Our starting design was an 83-residue helical minibinder, set against a DNA-binding MarR family transcriptional regulator from Actinomycetota. Every structure and every effect on binding described here was computed, not measured.

Target sequence: MCSRTANLLGALGIALADAQTAELAASSGLAPTDAAALNAVGVAPGCSIGAVRIALGITHPGTVRTVDRLAAAGLVERRAGVDGRTVSLHLTAAGEEVWQRQADARIAWLERTIGRLAPAERADVERVVSAILAAVTGDEESAEHICRLCDEYRCPQDRCPVTLAIGTSG

Starting binder: MKEKVEEAETKFYVLKRAFFRLKLWYETQPKKSEEIDRKIEENDELEKEIVRMLKEGNYDPLELIEKVEEFERRKEEIEELLQ

Computed backbone of the complex, before any changes:
């Protein structure tokens, strides 16, 4: 194994995570957990708190607090299920606006960053990044967590290295 | 035939993730029913069968294609019942 390559990959991961945190803060005012919860509801209107928990990868009480913050900010609303024990989550109009803004800002930053590369280099990045994503993807829950900030319109499921890797690296 | 098998495999993984999301969505629906529960369970078993076929790698290509199409039809039927 090439230790230098592994070390560089780790540094890139940190740099990209920090940059996305900054872009989310600047565009939406949301911390990464709140932004991911907003995205989870946006991509799956009517989802449960359990679905949000899977995307966030945190505890149920932590998820409830995150949803409470988004509701208090007017971005998410709760609707009660018929049985009274389930909660259905939906974006408000303000929530949809914030959701779109954060997705656009995140993607714009990433596009500018890879835009410094020549076209052949961008193709190499896509190929290598896809392979690494496939290698780290586990089951469906792992996939929901990895993709918690993803813009699914720009990455259709039939070409998504995460979706196509689900259950294959077991 | 190789292209058709590869297309079916890709389609299966897309459907597998979509079916997982459908089951999570069903958790929040006001209409829970034994009929839908049974259909989900049956499609879970078909999913496991397809996973087994793909992992073993020694399968009839037409059988894989047909099972993936059936998996899709069953998922769609569940979706229609939930509307």
């Amino acid at each position: 194994m090439c230790s230098r390559t592994a070390n560089l990959l780790g540094a890139l991961g940190i740099a990209l995570a920090d940059a996305q945190t900054a872009e989310l803060a600047a565009s939406s005012g949301l911390a990464p957990t709140d932004a991911a919860a907003l995205n989870a509801v946006g991509v799956a209107p009517g989802c449960s708190i359990g679905a949000v928990r899977i995307a966030l990868g945190i505890t149920h009480p932590g998820t409830v607090r995150t949803v409470d913050r988004l509701a208090a900010a007017g971005l998410v609303e709760r609707r009660a299920g018929v049985d009274g024990r389930t909660v259905s989550l939906h974006l408000t109009a303000a929530g949809e606006e914030v959701w779109q803004r954060q997705a656009d800002a995140r993607i714009a930053w990433l596009e500018r960053t890879i835009g410094r590369l020549a076209p052949a280099e961008r193709a190499d990045v896509e190929r290598v990044v896809s392979a690494i994503l496939a290698a780290v993807t586990g089951d469906e829950e792992s996939a929901e967590h990895i993709c918690r900030l993803c813009d699914e319109y720009r990455c259709p499921q039939d070409r998504c290295p995460v979706t196509l890797a689900i259950g294959t690296s077991g | 035939m190789k292209e058709k098998v590869e297309e079916a495999e890709t389609k299966f993984y897309v459907l597998k993730r979509a079916f997982f999301r459908l089951k999570l969505w069903y958790e929040t629906q006001p209409k829970k029913s034994e009929e839908i529960d049974r259909k989900i369970e049956e499609n879970d078993e078909l999913e496991k069968e397809i996973v087994r076929m793909l992992k073993e790698g020694n399968y009839d290509p037409l059988e894989l294609i047909e099972k993936v199409e059936e998996f899709e039809r069953r998922k769609e039927e569940i979706e229609e019942l939930l509307q």

The binder presented mainly its first helix. Thr10, Tyr13 and Val14 lay against the target's Gln157, Asp158, Leu164 and Thr168. Further along, Lys16, Arg17 and Arg21 formed salt bridges with an acidic target patch of Glu140, Glu144 and Glu152, while Phe20 rested on Glu140. Beyond them, Leu24 met target Ala51 and Ile54, and Thr28 reached the target loop from Gly46 to Ser48. This design was our first reference, meaning the best so far, from which each variant was made and against which it was judged.

## Lysine in place of Leu62

This variant was predicted to bind about as strongly as the reference, which we kept. Neither side chain engaged the target from this spot on the third helix, so the added charge presumably mattered little.

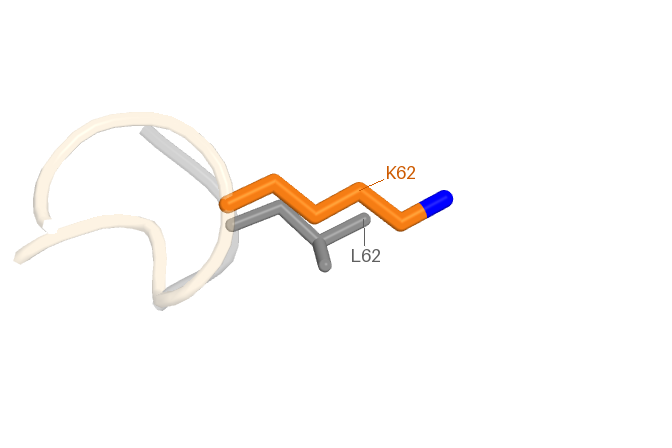
Lysine in place of Leu62, with the old side chain gray and the new orange; target residues, blue in other close-ups, are too distant to appear. Only one of the repeated predictions is pictured each time, with dashes for its possible hydrogen bonds; the text counts only contacts that most of the models share.

## Glutamine in place of Val14

Here the binder's predicted hold on the target was far weaker. Valine had nestled against target Gln157 and Asp158. A longer, polar side chain may fit poorly there, but the variant could not be placed reliably enough to tell.

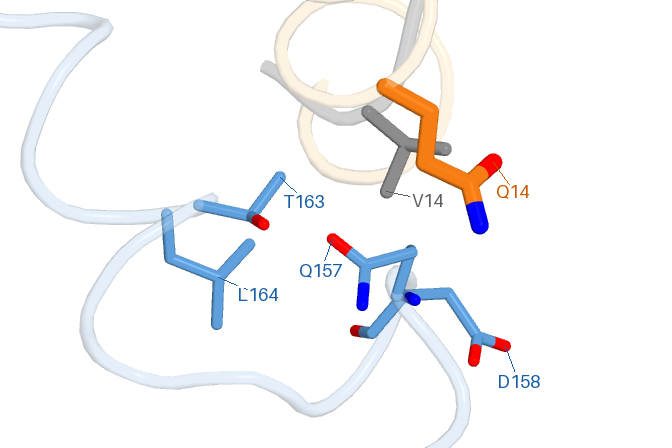
Glutamine in place of Val14, beside target Gln157, Asp158, Thr163 and Leu164.

## Methionine in place of Trp25

With this substitution, binding was expected to be comparable, and the reference stood. Tryptophan had only grazed target Pro45 and Gly46, and methionine brushed Gly46, so there was apparently little to lose.

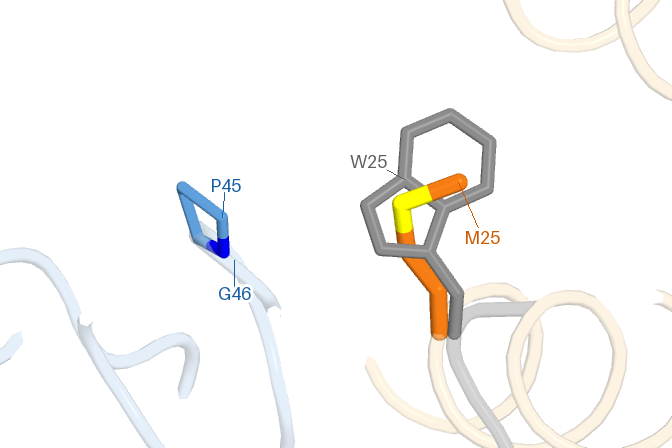
Methionine in place of Trp25, near target Pro45 and Gly46.

## Asparagine in place of Arg17

The modelled association seemed to deteriorate sharply. Arginine had formed a salt bridge with target Glu144, hydrogen-bonded to Thr163 and the Ala143 backbone, and leaned on Ile166. The variant gave no trustworthy arrangement to inspect, but short, neutral asparagine probably lacked the reach and charge for that work.

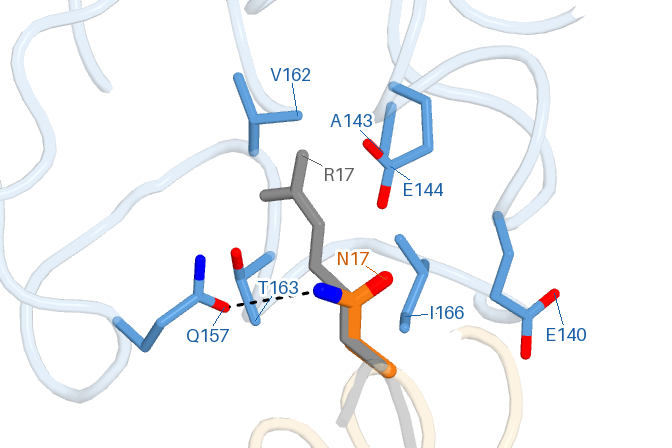
Asparagine in place of Arg17, among target Ala143, Glu144, Thr163 and Ile166.

## Asparagine in place of Asp44

This variant was predicted to bind more strongly, and it became the reference. Neither residue had a lasting target contact from the second helix, although binder Arg21 now also pressed against target Glu144. Shedding a negative charge may suit an acidic partner, but the contacts did not settle the cause.

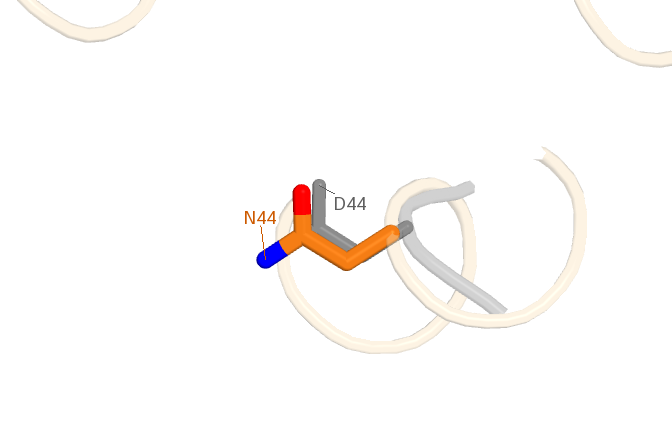
Asparagine in place of Asp44, with no target residue near enough to show.

## Glycine in place of Thr28

The computed hold was essentially unchanged, so the reference kept threonine. Glycine gave up a contact with target Ser48, suggesting that this touch at the end of the first helix contributed little.

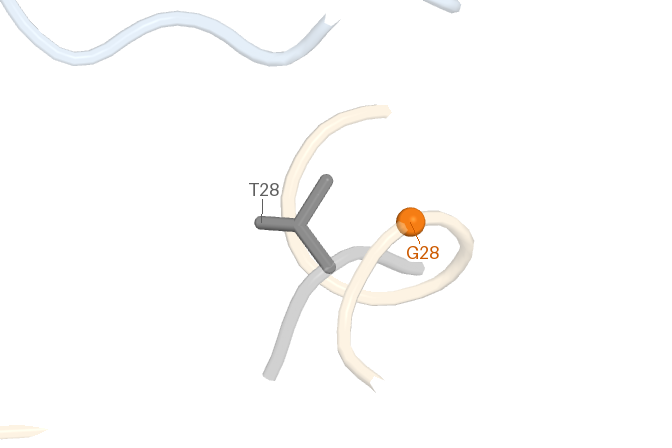
Glycine in place of Thr28, with the old binder overlaid on the new pose and no target residue in range.

## Alanine in place of Tyr13

With alanine, binding was expected to be better, and this substitution was carried forward. Tyrosine had lain against target Leu164 and Thr168, whereas alanine sat against Thr163 and Leu164. Binder Leu24 lost target Ala51, but binder Lys16 gained hydrogen bonds to the target's Ser169 side chain and the Ile166 and Ser169 backbone. Removing the bulky ring may have let the target's tail settle closer.

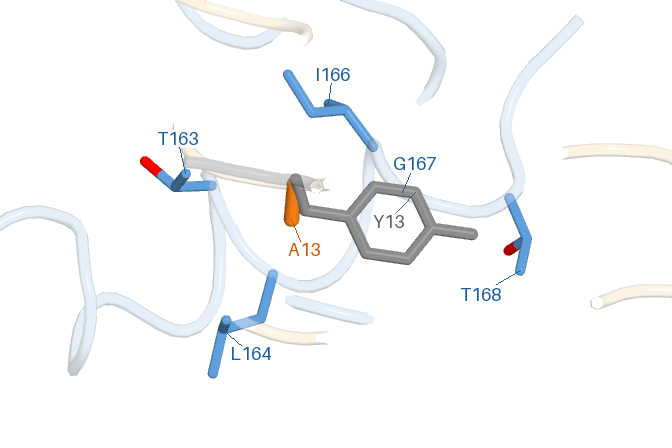
Alanine in place of Tyr13, facing target Thr163, Leu164, Ile166 and Thr168.

## Isoleucine in place of Thr10

The predicted association seemed to hold, leaving the reference as it was. Both branched side chains touched target Asp158 and Leu164, so the more hydrophobic one found no new partner.

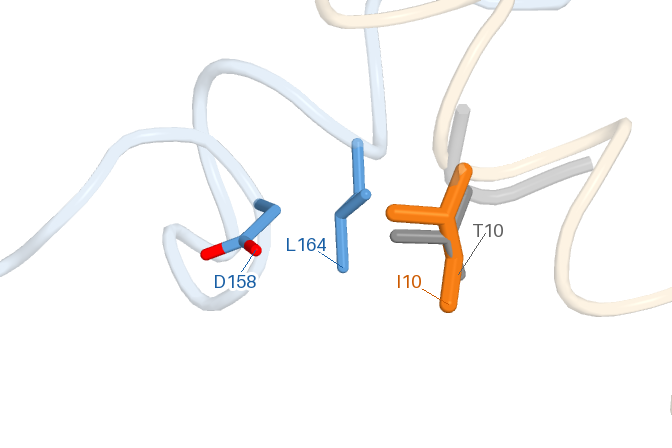
Isoleucine in place of Thr10, beside target Asp158 and Leu164.

## Substitutions at 7, 9, 10 and 28

Next came lysine in place of both Glu7 and Glu9, isoleucine in place of Thr10 and glycine in place of Thr28. The variant was predicted to bind more strongly, and all four entered the reference.

Neither lysine made steady contact with the target, Ile10 kept target Asp158 and Leu164, and Gly28 let go of target Ser48. The latter two substitutions had each changed little alone, which makes it tempting to invoke long-range attraction between the lysines and the acidic surface. But the charge reversals were never isolated, so the gain belonged to the combination.

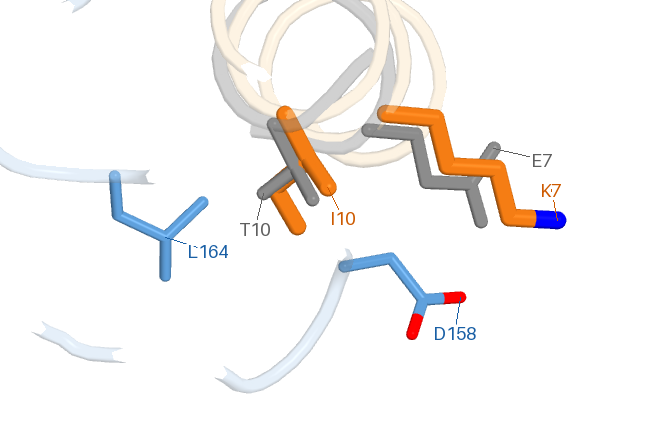
Isoleucine in place of Thr10 and lysine in place of Glu7, with target Asp158 and Leu164.

## Arginine in place of Lys16

In this variant the modelled hold was weaker, and lysine stayed. Arginine preserved the salt bridge to target Glu140 and the hydrogen bonds to the tail, even adding a bond to the Gly167 backbone. Its broader head may have fitted less comfortably, but the contacts did not explain the loss.

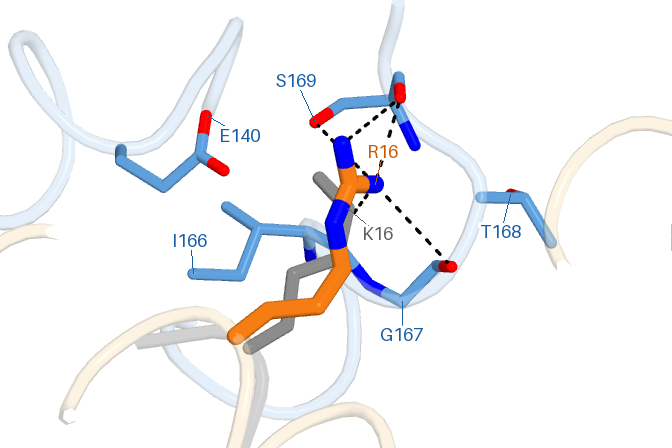
Arginine in place of Lys16, with target Glu140 and Ile166 through Ser169.

## Glutamine in place of Leu24

Binding was expected to be comparable, so glutamine was not adopted. It rested on target Ile54 as leucine had, suggesting that this contact did not require a fully hydrophobic side chain.

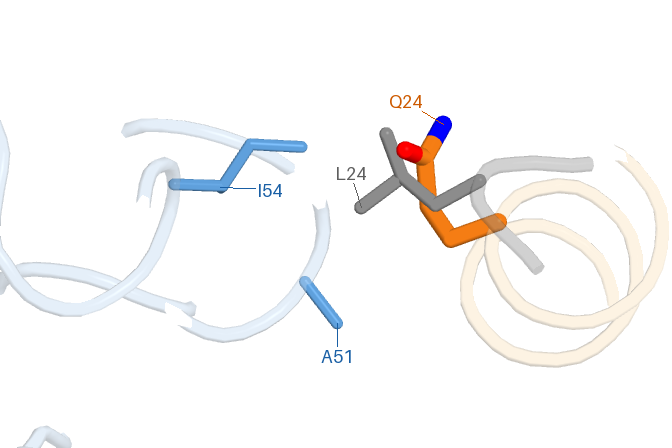
Glutamine in place of Leu24, near target Ala51 and Ile54.

## Tyrosine in place of Trp25

With tyrosine, the computed association appeared steady, and the reference stood. By now tryptophan was hydrogen-bonding to the backbone of target Gly46. Tyrosine simply lay against that residue, so the bond looked dispensable.

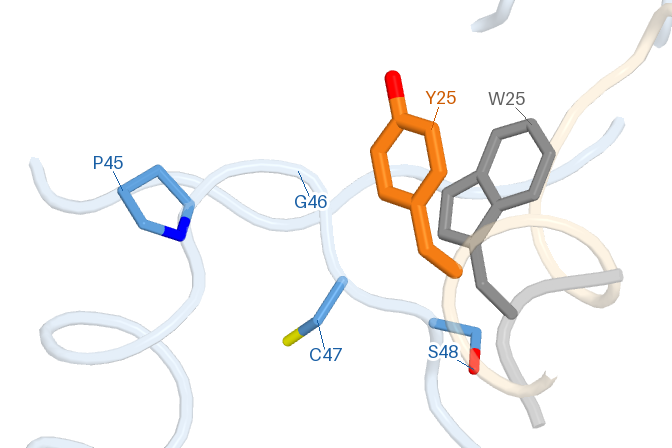
Tyrosine in place of Trp25, alongside target Pro45 through Ser48.

## Leucine in place of Lys16

This variant was predicted to bind far less strongly and was set aside. Leucine touched target Glu140 and Ile166, but a hydrocarbon side chain could supply neither the salt bridge nor the hydrogen bonds. Binder Val51, Leu54 and Lys55 also lost their contact with target Thr168, so lysine may have been holding the tail against the second helix.

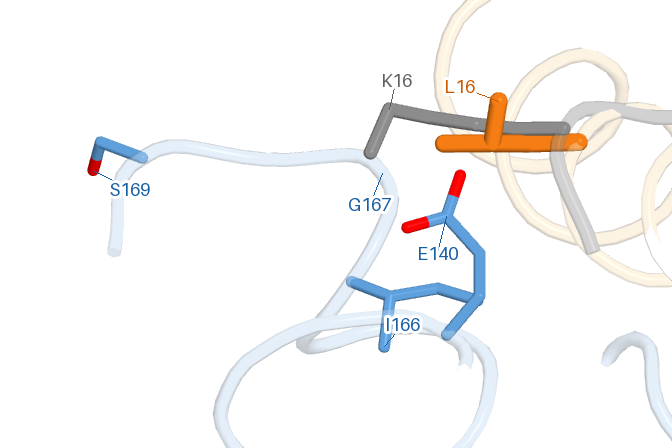
Leucine in place of Lys16, with target Glu140, Ile166, Gly167 and Ser169.

## Glutamate in place of Lys31

The predicted hold was about the same, and the reference was retained. Lysine had no regular partner from this binder loop, while glutamate only skimmed target Asp83, which binder Pro30 now touched. The like charges were perhaps too loosely paired to matter.

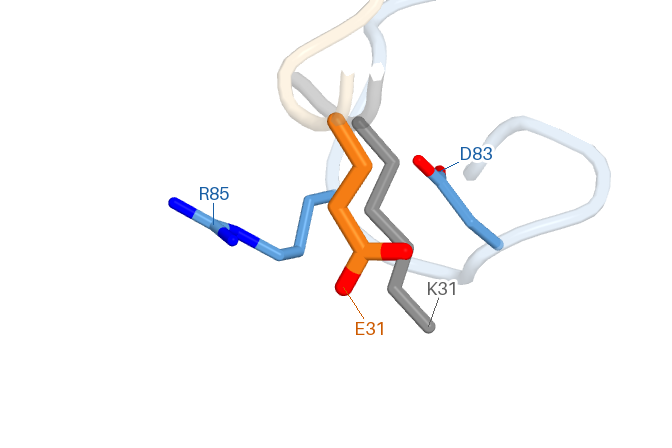
Glutamate in place of Lys31, near target Asp83 and Arg85.

## Tryptophan in place of Val51

With this substitution, binding was expected to be poorer, so valine remained. Valine had sat against target Thr168, whereas tryptophan reached Ser169 and Gly170 and hydrogen-bonded to the Ser169 backbone. Meanwhile binder Lys16 lost its packing against target Gly167 and its bond to the Ser169 side chain, and binder Leu54 lost Thr168. The large ring seems to have won its contacts at its neighbours' expense.

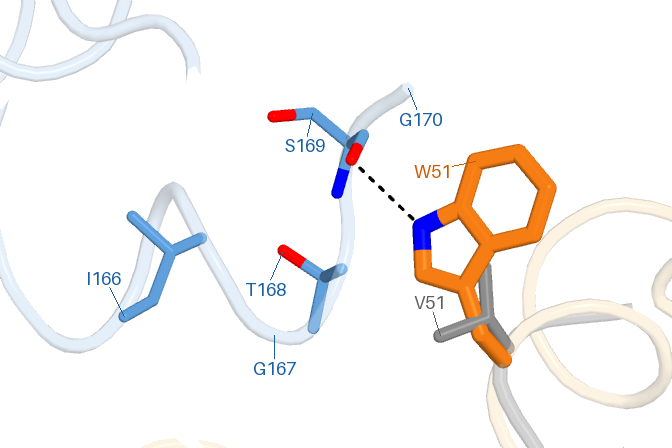
Tryptophan in place of Val51, beside target Ile166 through Gly170.

## Glutamate in place of Arg17

The modelled association seemed to deteriorate greatly, and arginine was kept. Glutamate hydrogen-bonded to target Gln157 and Thr163 and still touched Ile166, but the bond to the Ala143 backbone was gone, and a negative charge now faced Glu144. Repulsion probably contributed, though neutral asparagine had also fared badly, which pointed to the loss of arginine's own interactions.

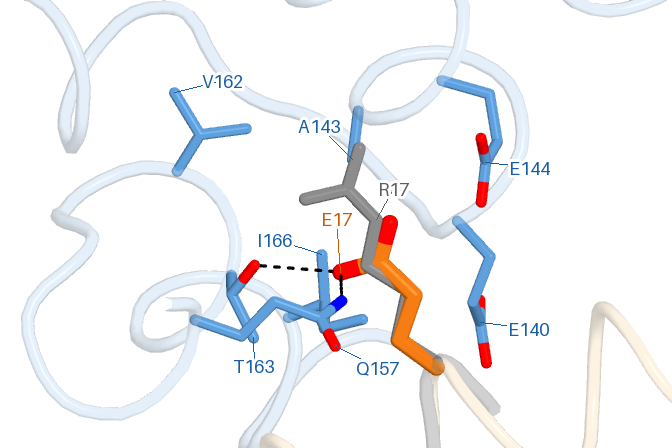
Glutamate in place of Arg17, among target Ala143, Glu144, Gln157, Thr163 and Ile166.

## Substitutions at 12, 14, 17 and 31

This variant carried tyrosine in place of Phe12, asparagine in place of Val14, lysine in place of Arg17 and tryptophan in place of Lys31. It was predicted to bind less strongly, and none was carried forward.

Tyr12 stayed against target Gly167. Asn14 hydrogen-bonded to the backbone of target Gln157 but left Asp158. Lys17 kept target Thr163 and Ile166, while trading Ala143 and Glu144 for a hydrogen bond to Gln157 and a salt bridge to Glu152. Binder Trp31, Trp25 and Gln29 picked up target Arg85, Thr86 and Val87, respectively. Those gains at the edge may have failed to repay disruption at the centre, but no single substitution could be blamed.

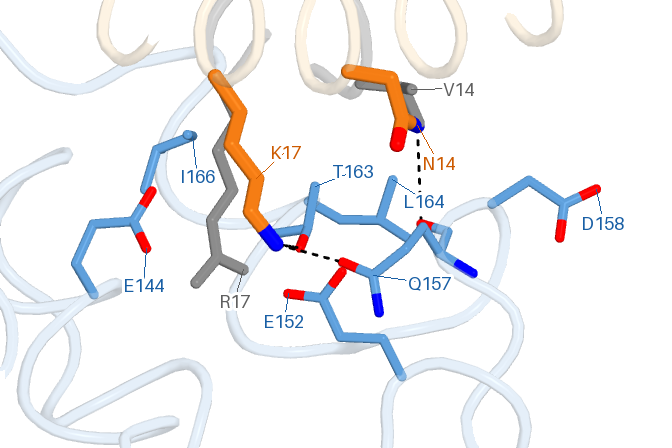
Lysine in place of Arg17 and asparagine in place of Val14, with target Glu144, Glu152, Gln157, Asp158 and Thr163.

## What the predictions favored

The best design was the variant that added Lys7, Lys9, Ile10 and Gly28 to the earlier Asn44 and Ala13. It was predicted to bind far better than the start, with a confidently modelled interface.

Final binder: MKEKVEKAKIKFAVLKRAFFRLKLWYEGQPKKSEEIDRKIEENNELEKEIVRMLKEGNYDPLELIEKVEEFERRKEEIEELLQ

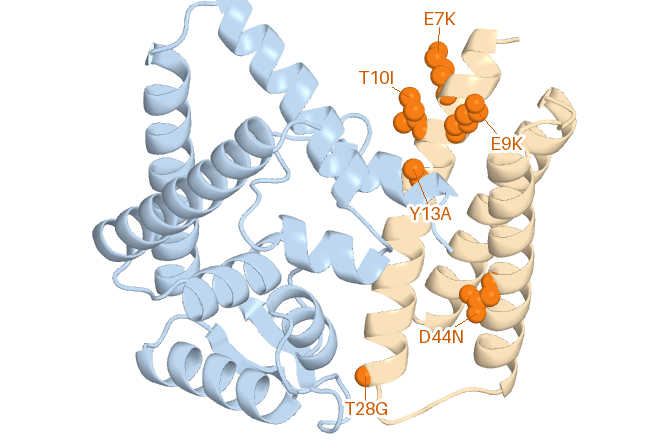
The final complex, with the target pale blue, the binder pale orange and side chains that differ from the start as orange spheres.

So what did this target want? The predictions favored a first helix with lysine at 16, linking target Glu140 to the tail, and arginine at 17, joining target Glu144, Ala143 and Thr163. Binder Phe20 and Arg21 also covered the acidic patch, though neither was varied. Around them, compact nonpolar side chains fared best: alanine at 13, valine at 14 and, on the second helix, valine at 51.

A less acidic binder may also have helped, although charge changes at 31 and 62 made little difference. Positions 10, 24, 25 and 28 tolerated the alternatives tried. The predictions argued against bulky rings at 13 or 51, a longer polar side chain at 14, and replacing Lys16 or Arg17. At 16, even keeping the positive charge was not enough.